Side-chain requirements for a minibinder against a sigma-70 family factor

The target is a sigma-70 family RNA polymerase sigma factor from Actinomycetes, possibly one domain of it: MSPEDDQAFERLYYLWHPRVLAYVLRRVRVDQAADIVEEVFLIAWRRRAAVPAEALPWLLVTARNLVSEELRRHRRRDALAQALALSERNDTTPGADVIAIERLTVLEALSELSEKDREALIMTVWDGLTAAEAARVVGCSSTAFAVRLHRARRRLAAALDGSSRQGRVIGPERSAAGTPSSPSEVLE

The starting design is a minibinder of 66 residues: MRRRRRRSRRSRRRRRRRISLLEFLFSDAFYDYILMLSSGPPDPAAALAFFLRRMERAVEFVRSVF

Backbone model:
Amino acid sequence: MSPEDDQAFERLYYLWHPRVLAYVLRRVRVDQAADIVEEVFLIAWRRRAAVPAEALPWLLVTARNLVSEELRRHRRRDALAQALALSERNDTTPGADVIAIERLTVLEALSELSEKDREALIMTVWDGLTAAEAARVVGCSSTAFAVRLHRARRRLAAALDGSSRQGRVIGPERSAAGTPSSPSEVLE
Amino acid sequence: MRRRRRRSRRSRRRRRRRISLLEFLFSDAFYDYILMLSSGPPDPAAALAFFLRRMERAVEFVRSVF
């Protein structure tokens, strides 16, 4: 082990830590995220000779494997809700009720998508991956991923169209909550 | 002008949906950025760069959906 290897790994850690942390935070609880991120980089250190020059997809495959193990230990439904940060964003700011209804509309539309379509959107929009990077993480061709991404966008647009017409809330318990005024479009 | 009024309502609804999706993505990106900063990232400048990239990606994404 040479000092040059230590310095190269330190630069890799500093460069990619925010991206790996963001990926993990979206998929597990905050109190689990730091341990998973540390494990990703411990594995990368132990296998540093095998880490390719394009390190980010390799790091995210490693993170994906550790996240999958964590989700098996815990309920998957909770992880999705946490990843999209639904309930922690209820604020007493003026207009918060309107923002909460609009957020629920988007989240409901996302829930109508298949897991693969939804993950494609999350990886490219939230995780900031290119289609090529995301394809490497999931293990498919760039062309196959681009097709999936296009389809996912189209399906989200259709779901948003249907959801906004009905003014949905998630679950019966939420229908009686202090729902804000309808958007002005409903009034014509 | 009935056709103009109908197109105007449809146009306002499409714009409203676009704004709602964009607001969702911006607010979510900002929340994640604040959470990331509170976790003590080793390079805060890289965290900021990622946040700004997510904002750009959100705009591109909303345009591609509508």

The site is largely helical. It includes a nonpolar surface around target V106, L107, V125, W126 and L160, a patch around P18 and A22, and charged residues such as R26, R89, E102, R103 and D161. The binder meets it with two helices, their connecting loop and its tail. All structures and outcomes described here are computed, and none has been measured.

Trial 1. Making S39→F in the first helix and R54→Y in the second is predicted to disfavor binding strongly. Originally, S39 only grazes target L21, while R54 lies against target W126 and hydrogen-bonds to its backbone, despite the nearby positive charge of target R26. The variant has no reliable placement. Either ring may fit poorly, but their effects cannot be separated.

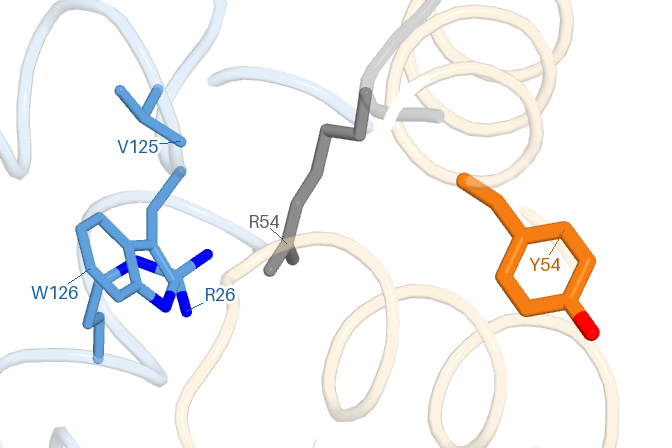
R54→Y, superimposed on the earlier pose near target R26, V125 and W126, with the old side chain gray, the new one orange and target residues blue. Here and below, any dashes link polar atoms that lie close in one sampled model; the text follows the consensus of the predictions, so the two can differ.

Trial 2. L21→N, L25→I and F66→I together give a large predicted regression from the best design so far. The original side chains make nonpolar contacts: L21 with target V106, L25 with target V125 and W126, and the terminal F66 with target L160. The variant's position is uncertain. Polar asparagine is a plausible liability beside valine, although this trial does not isolate it.

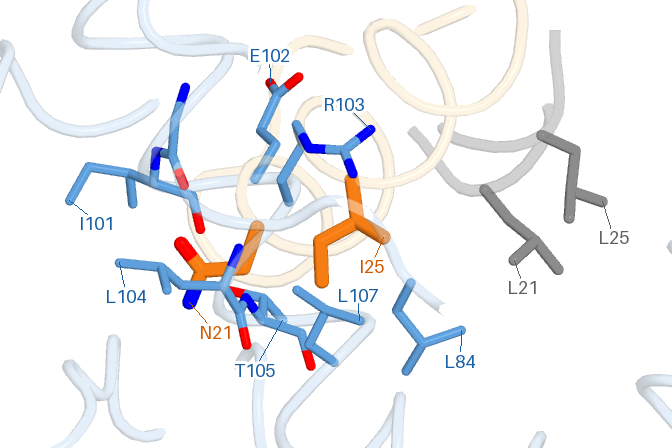
L25→I and L21→N, superimposed on the earlier pose, with target residues including E102, R103 and L107.

Trial 3. Under S20→R and L21→E, predicted affinity falls sharply. S20 had only brushed target E102, and the new complex is too uncertain to show whether arginine pairs with it. Binder position 21 again turns polar, suggesting that target V106 needs a nonpolar partner.

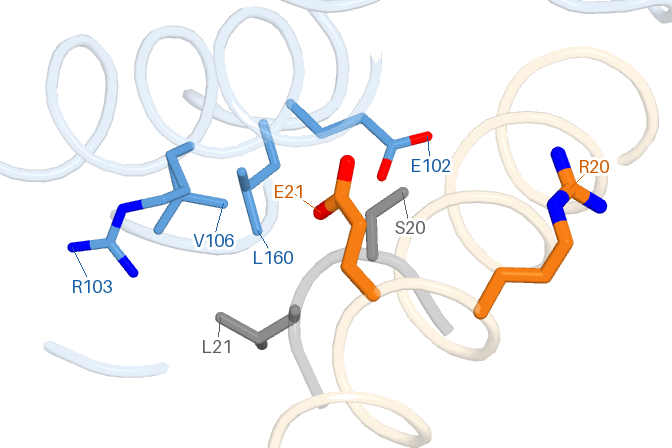
L21→E and S20→R, superimposed on the earlier pose near target E102, R103, V106 and L160.

Trial 4. The model suggests that D28→E with R54→Q loosens binding. In the starting design, D28 forms a salt bridge with target R89 and a hydrogen bond with target W126. Both replacements thus alter partners of the same tryptophan, and no dependable pose remains to show which matters.

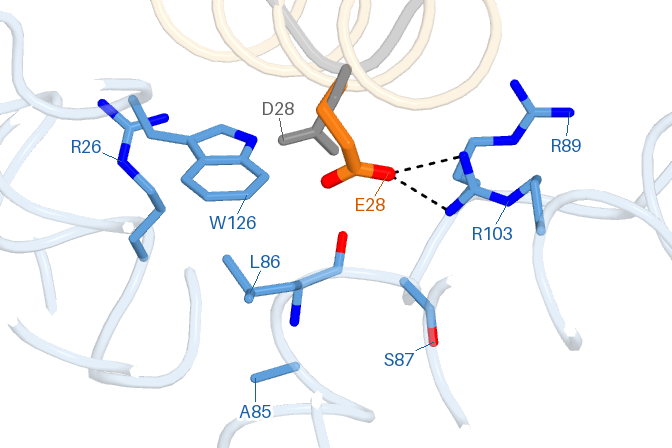
D28→E with target residues including R26, R89, R103 and W126.

Trial 5. F24→W with R54→D is expected to disfavor binding greatly. F24 nestles among target R103, V106, L107 and W126, where tryptophan may be too bulky. Aspartate might complement target R26, but is much shorter than arginine. The variant cannot be placed with confidence. Every replacement of R54 accompanies a loss, hinting that its reach to the backbone of target W126 matters, though it never changes alone.

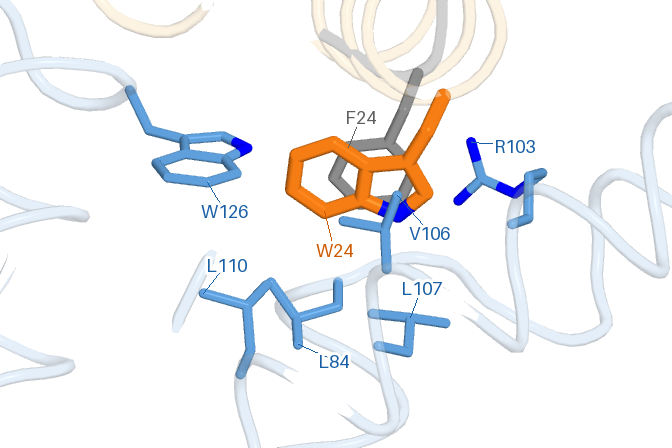
F24→W, superimposed on the earlier pose among target R103, V106, L107, L110 and W126.

Trial 6. R9→H with S20→I is a predicted improvement, and both are carried forward. Binder position 9 has no lasting target contact before or after. I20 lightly touches target V106 as well as E102, perhaps extending the nonpolar face of the first helix. However, binder D32 loses its salt bridge with target R89, so the contacts explain the gain only weakly.

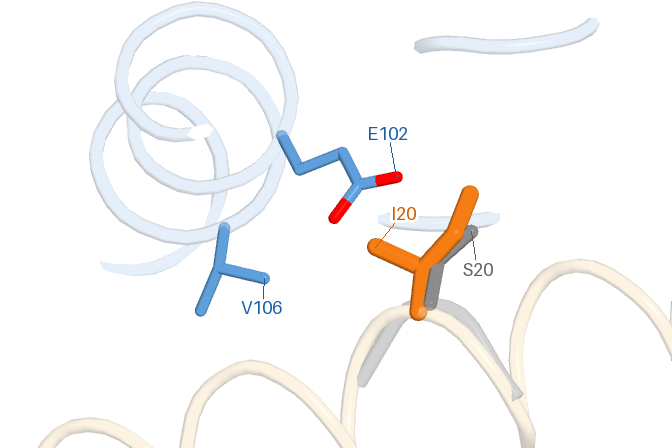
S20→I beside target E102 and V106.

Trial 7. Under A47→I and R53→F, both in the second helix, computed affinity drops steeply. A47 had just reached target P18. R53 had rested on target G128 and hydrogen-bonded to its backbone, close to the like charge of target R19. No trustworthy pose emerges. A branched side chain or a rigid ring may be hard to accommodate here.

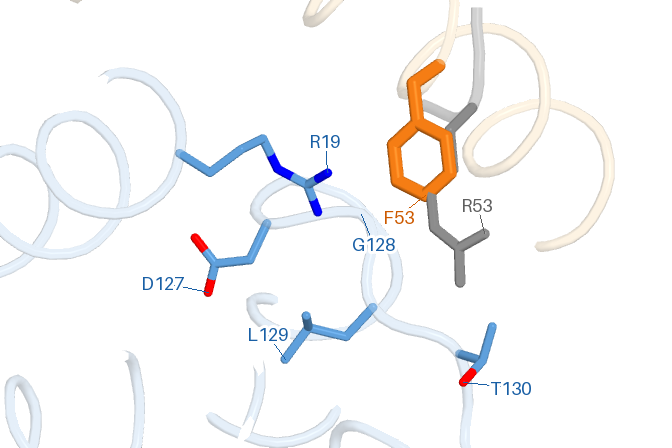
R53→F near target R19, D127, G128, L129 and T130.

Trial 8. The model suggests that L35→V with F50→M loosens binding considerably. Binder L35 had contacted target L25 and V30, while F50 had covered target R19, A22 and D127. Although the new pose is unresolved, a shorter branch and the loss of a flat ring could both reduce packing, even with nonpolar character preserved.

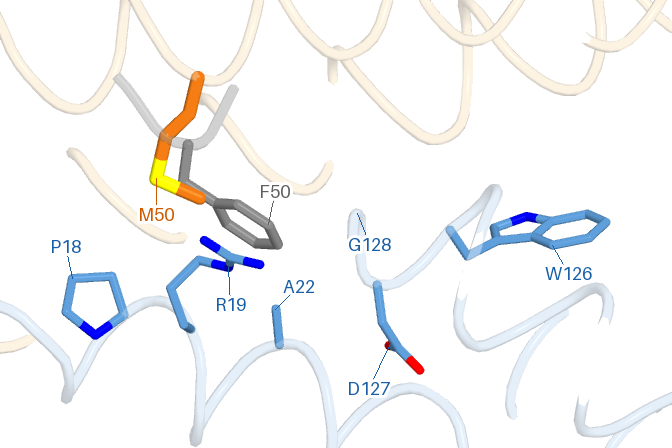
F50→M with target residues including P18, R19, A22 and D127.

Trial 9. E23→R in the first helix with V65→L in the tail is predicted to favor binding, and both are retained. Reversing the charge turns a likely repulsion from target E102 into a salt bridge. The longer leucine keeps target R153 and A157 and also reaches L156. Either could account for the gain, which comes despite binder R53 losing its hydrogen bond and S64 its packing against target R153.

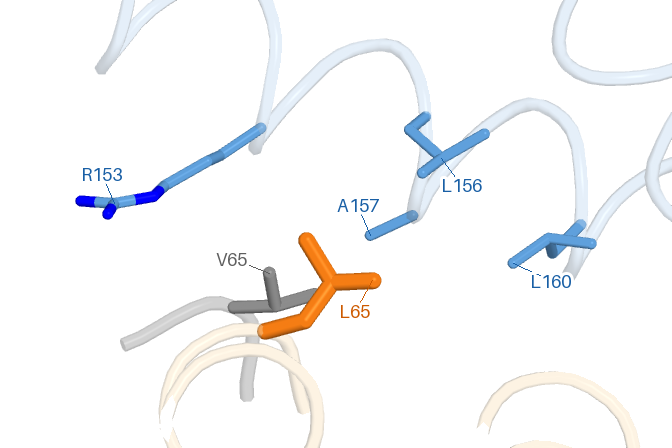
V65→L beside target R153, L156, A157 and L160.

Trial 10. R14→H, S27→E and R53→M give a predicted improvement on the best design so far, and all are kept. Binder position 14 makes no persistent contact in either form. S27 had skimmed target R89 and R103, whereas E27 forms a salt bridge with R103. R53 had become disengaged, but the flexible, uncharged M53 settles against target R19 and G128.

Elsewhere, binder D28 and D32 gain salt bridges with target R89, and A46 meets target P18, while L35 and M36 lose some packing. Better charge matching is a reasonable explanation, though no single replacement can be credited.

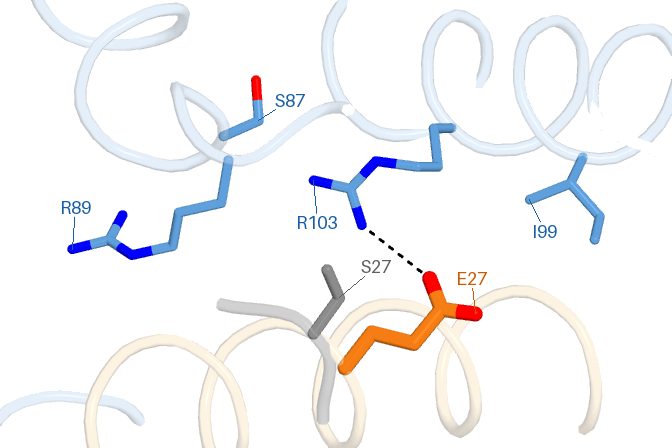
S27→E near target S87, R89, I99 and R103.

Trial 11. Under E27→Q and M36→R, modeled affinity declines markedly. Neutral Q27 gives up the salt bridge and only brushes target I99 and R103. M36 had fitted against target P18 and A22, whereas R36 scarcely reaches P18, and binder A46 loses that proline too. Removing a charge from a complementary site and adding one to a nonpolar patch may both be costly.

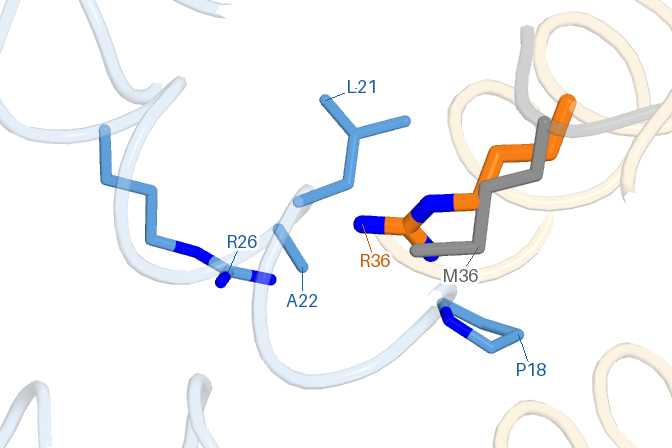
M36→R near target P18, L21, A22 and R26.

Trial 12. The modeled complex suggests that R17→L with S64→N tightens binding, and both are adopted. L17 preserves the contact with target L160 but gives up target S164 and the salt bridge with D161. Binder R13, a helical turn away, takes over both, though near the like charge of target R165. N64, like serine, only grazes target R153, which binder L65 now leaves. The benefit may come from leucine covering a nonpolar residue while a neighbor supplies the charge.

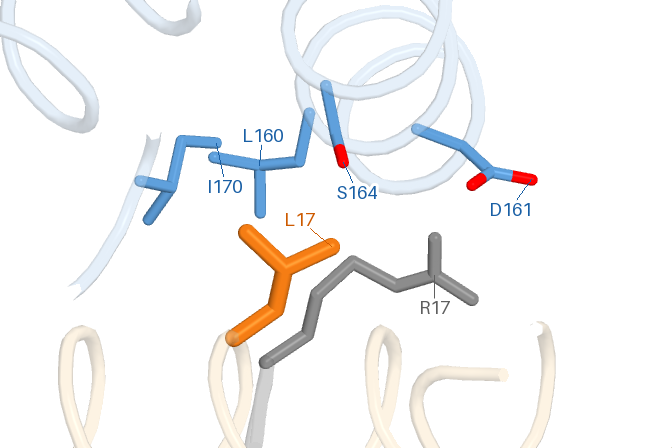
R17→L near target L160, D161, S164 and I170.

Trial 13. I19→R with Y31→Q has an essentially neutral influence on predicted binding, and neither is kept. I19 had no stable target contact, whereas the new arginine pairs with target E102. Meanwhile, Q31 loses the tyrosine's packing against target R89. The two effects may cancel, or both may be small.

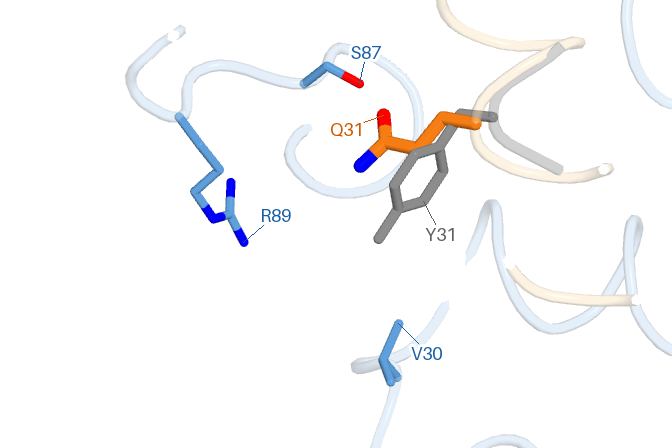
Y31→Q near target V30, S87 and R89.

Trial 14. L25→I with Y31→Q brings no appreciable predicted change from the best design so far, which stands. I25 still contacts target V125 and W126, Q31 again leaves target R89, and binder R57 loses a hydrogen bond to the backbone of target T124. Y31 therefore seems dispensable. The tolerance of isoleucine also points toward L21→N or F66→I in trial 2, although the background differs.

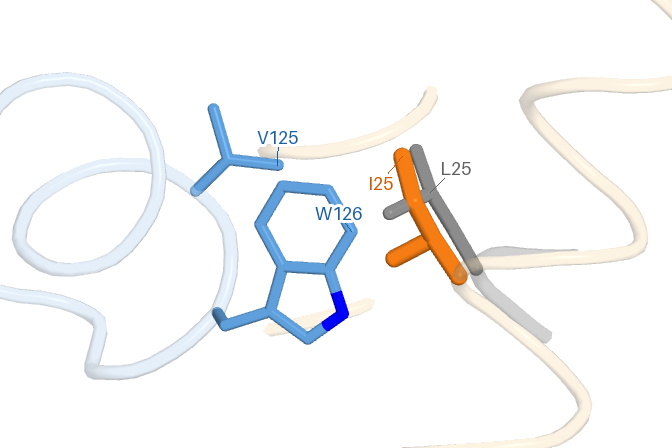
L25→I against target V125 and W126.

Trial 15. Under D28→E and R57→N, expected affinity barely moves, and the pair is not adopted. By now D28 pairs with target R103. E28 keeps this bridge and adds one with target R26, while still resting on W126 without the hydrogen bond. The shorter N57 loses hydrogen bonds to the backbone of target T124 and L129, and only skims T124 and G128. These changes may offset each other. The tolerance of glutamate casts suspicion on R54→Q in trial 4, again in a different background.

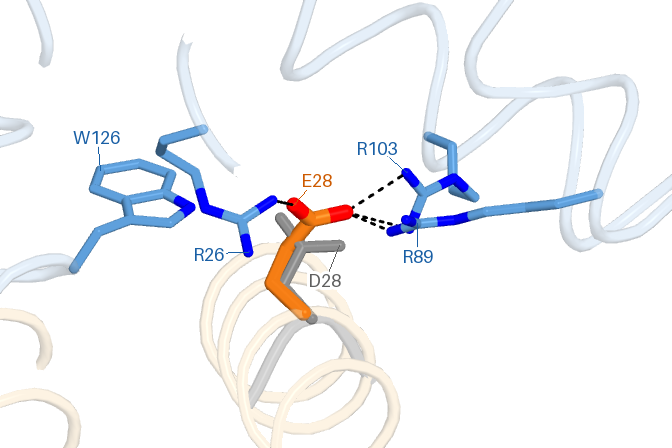
D28→E among target R26, R89, R103 and W126.

The best design overall comes from trial 12 and carries R9→H, R14→H, R17→L, S20→I, E23→R, S27→E, R53→M, S64→N and V65→L. It is predicted to bind far better than the start, with a confidently modeled interface. Its sequence is: MRRRRRRSHRSRRHRRLRIILLRFLFEDAFYDYILMLSSGPPDPAAALAFFLMRMERAVEFVRNLF

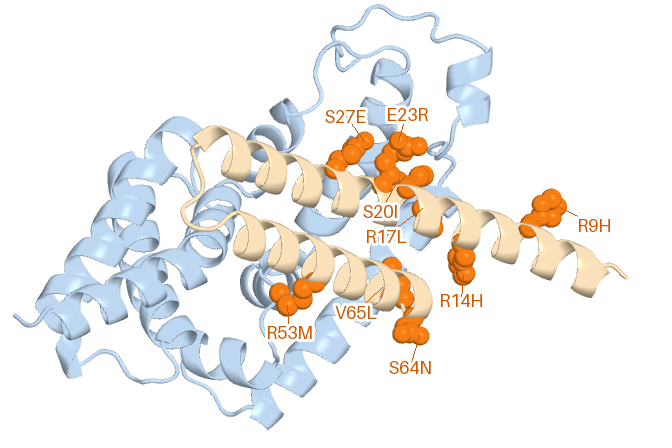
The whole final complex, with the target pale blue, the binder pale orange and side chains that differ from the start as orange spheres.

The predictions favor a continuous nonpolar face on the binder's first helix: L17 against target L160, I20 and L21 near target V106, F24 among target V106, L107 and W126, and leucine or isoleucine at 25 against target V125 and W126. Binder L35, M36 and F50 cover the region around target P18, A22 and L25, with M53 on target G128. Binder F61, never varied, lies against target L121, V125, R153 and L156, and L65 and F66 extend the contact to target A157 and L160.

Around this core, the predictions favor acidic binder residues at 27, 28 and 32 facing target R103 and R26, R13 facing target D161, and R54 at the backbone of target W126. Binder R23 belongs to a favorable pair, though its salt bridge is not evident in the final model. Positions 31 and 57 appear more forgiving.

Replacements to avoid include polar residues at binder position 21, arginine at 36, loss of the charge at 27, loss of R54, added bulk at 24 or 47, phenylalanine at 53 and smaller side chains at 35 or 50. Each was tried only alongside other replacements, so these cautions are inferences from predicted combined effects.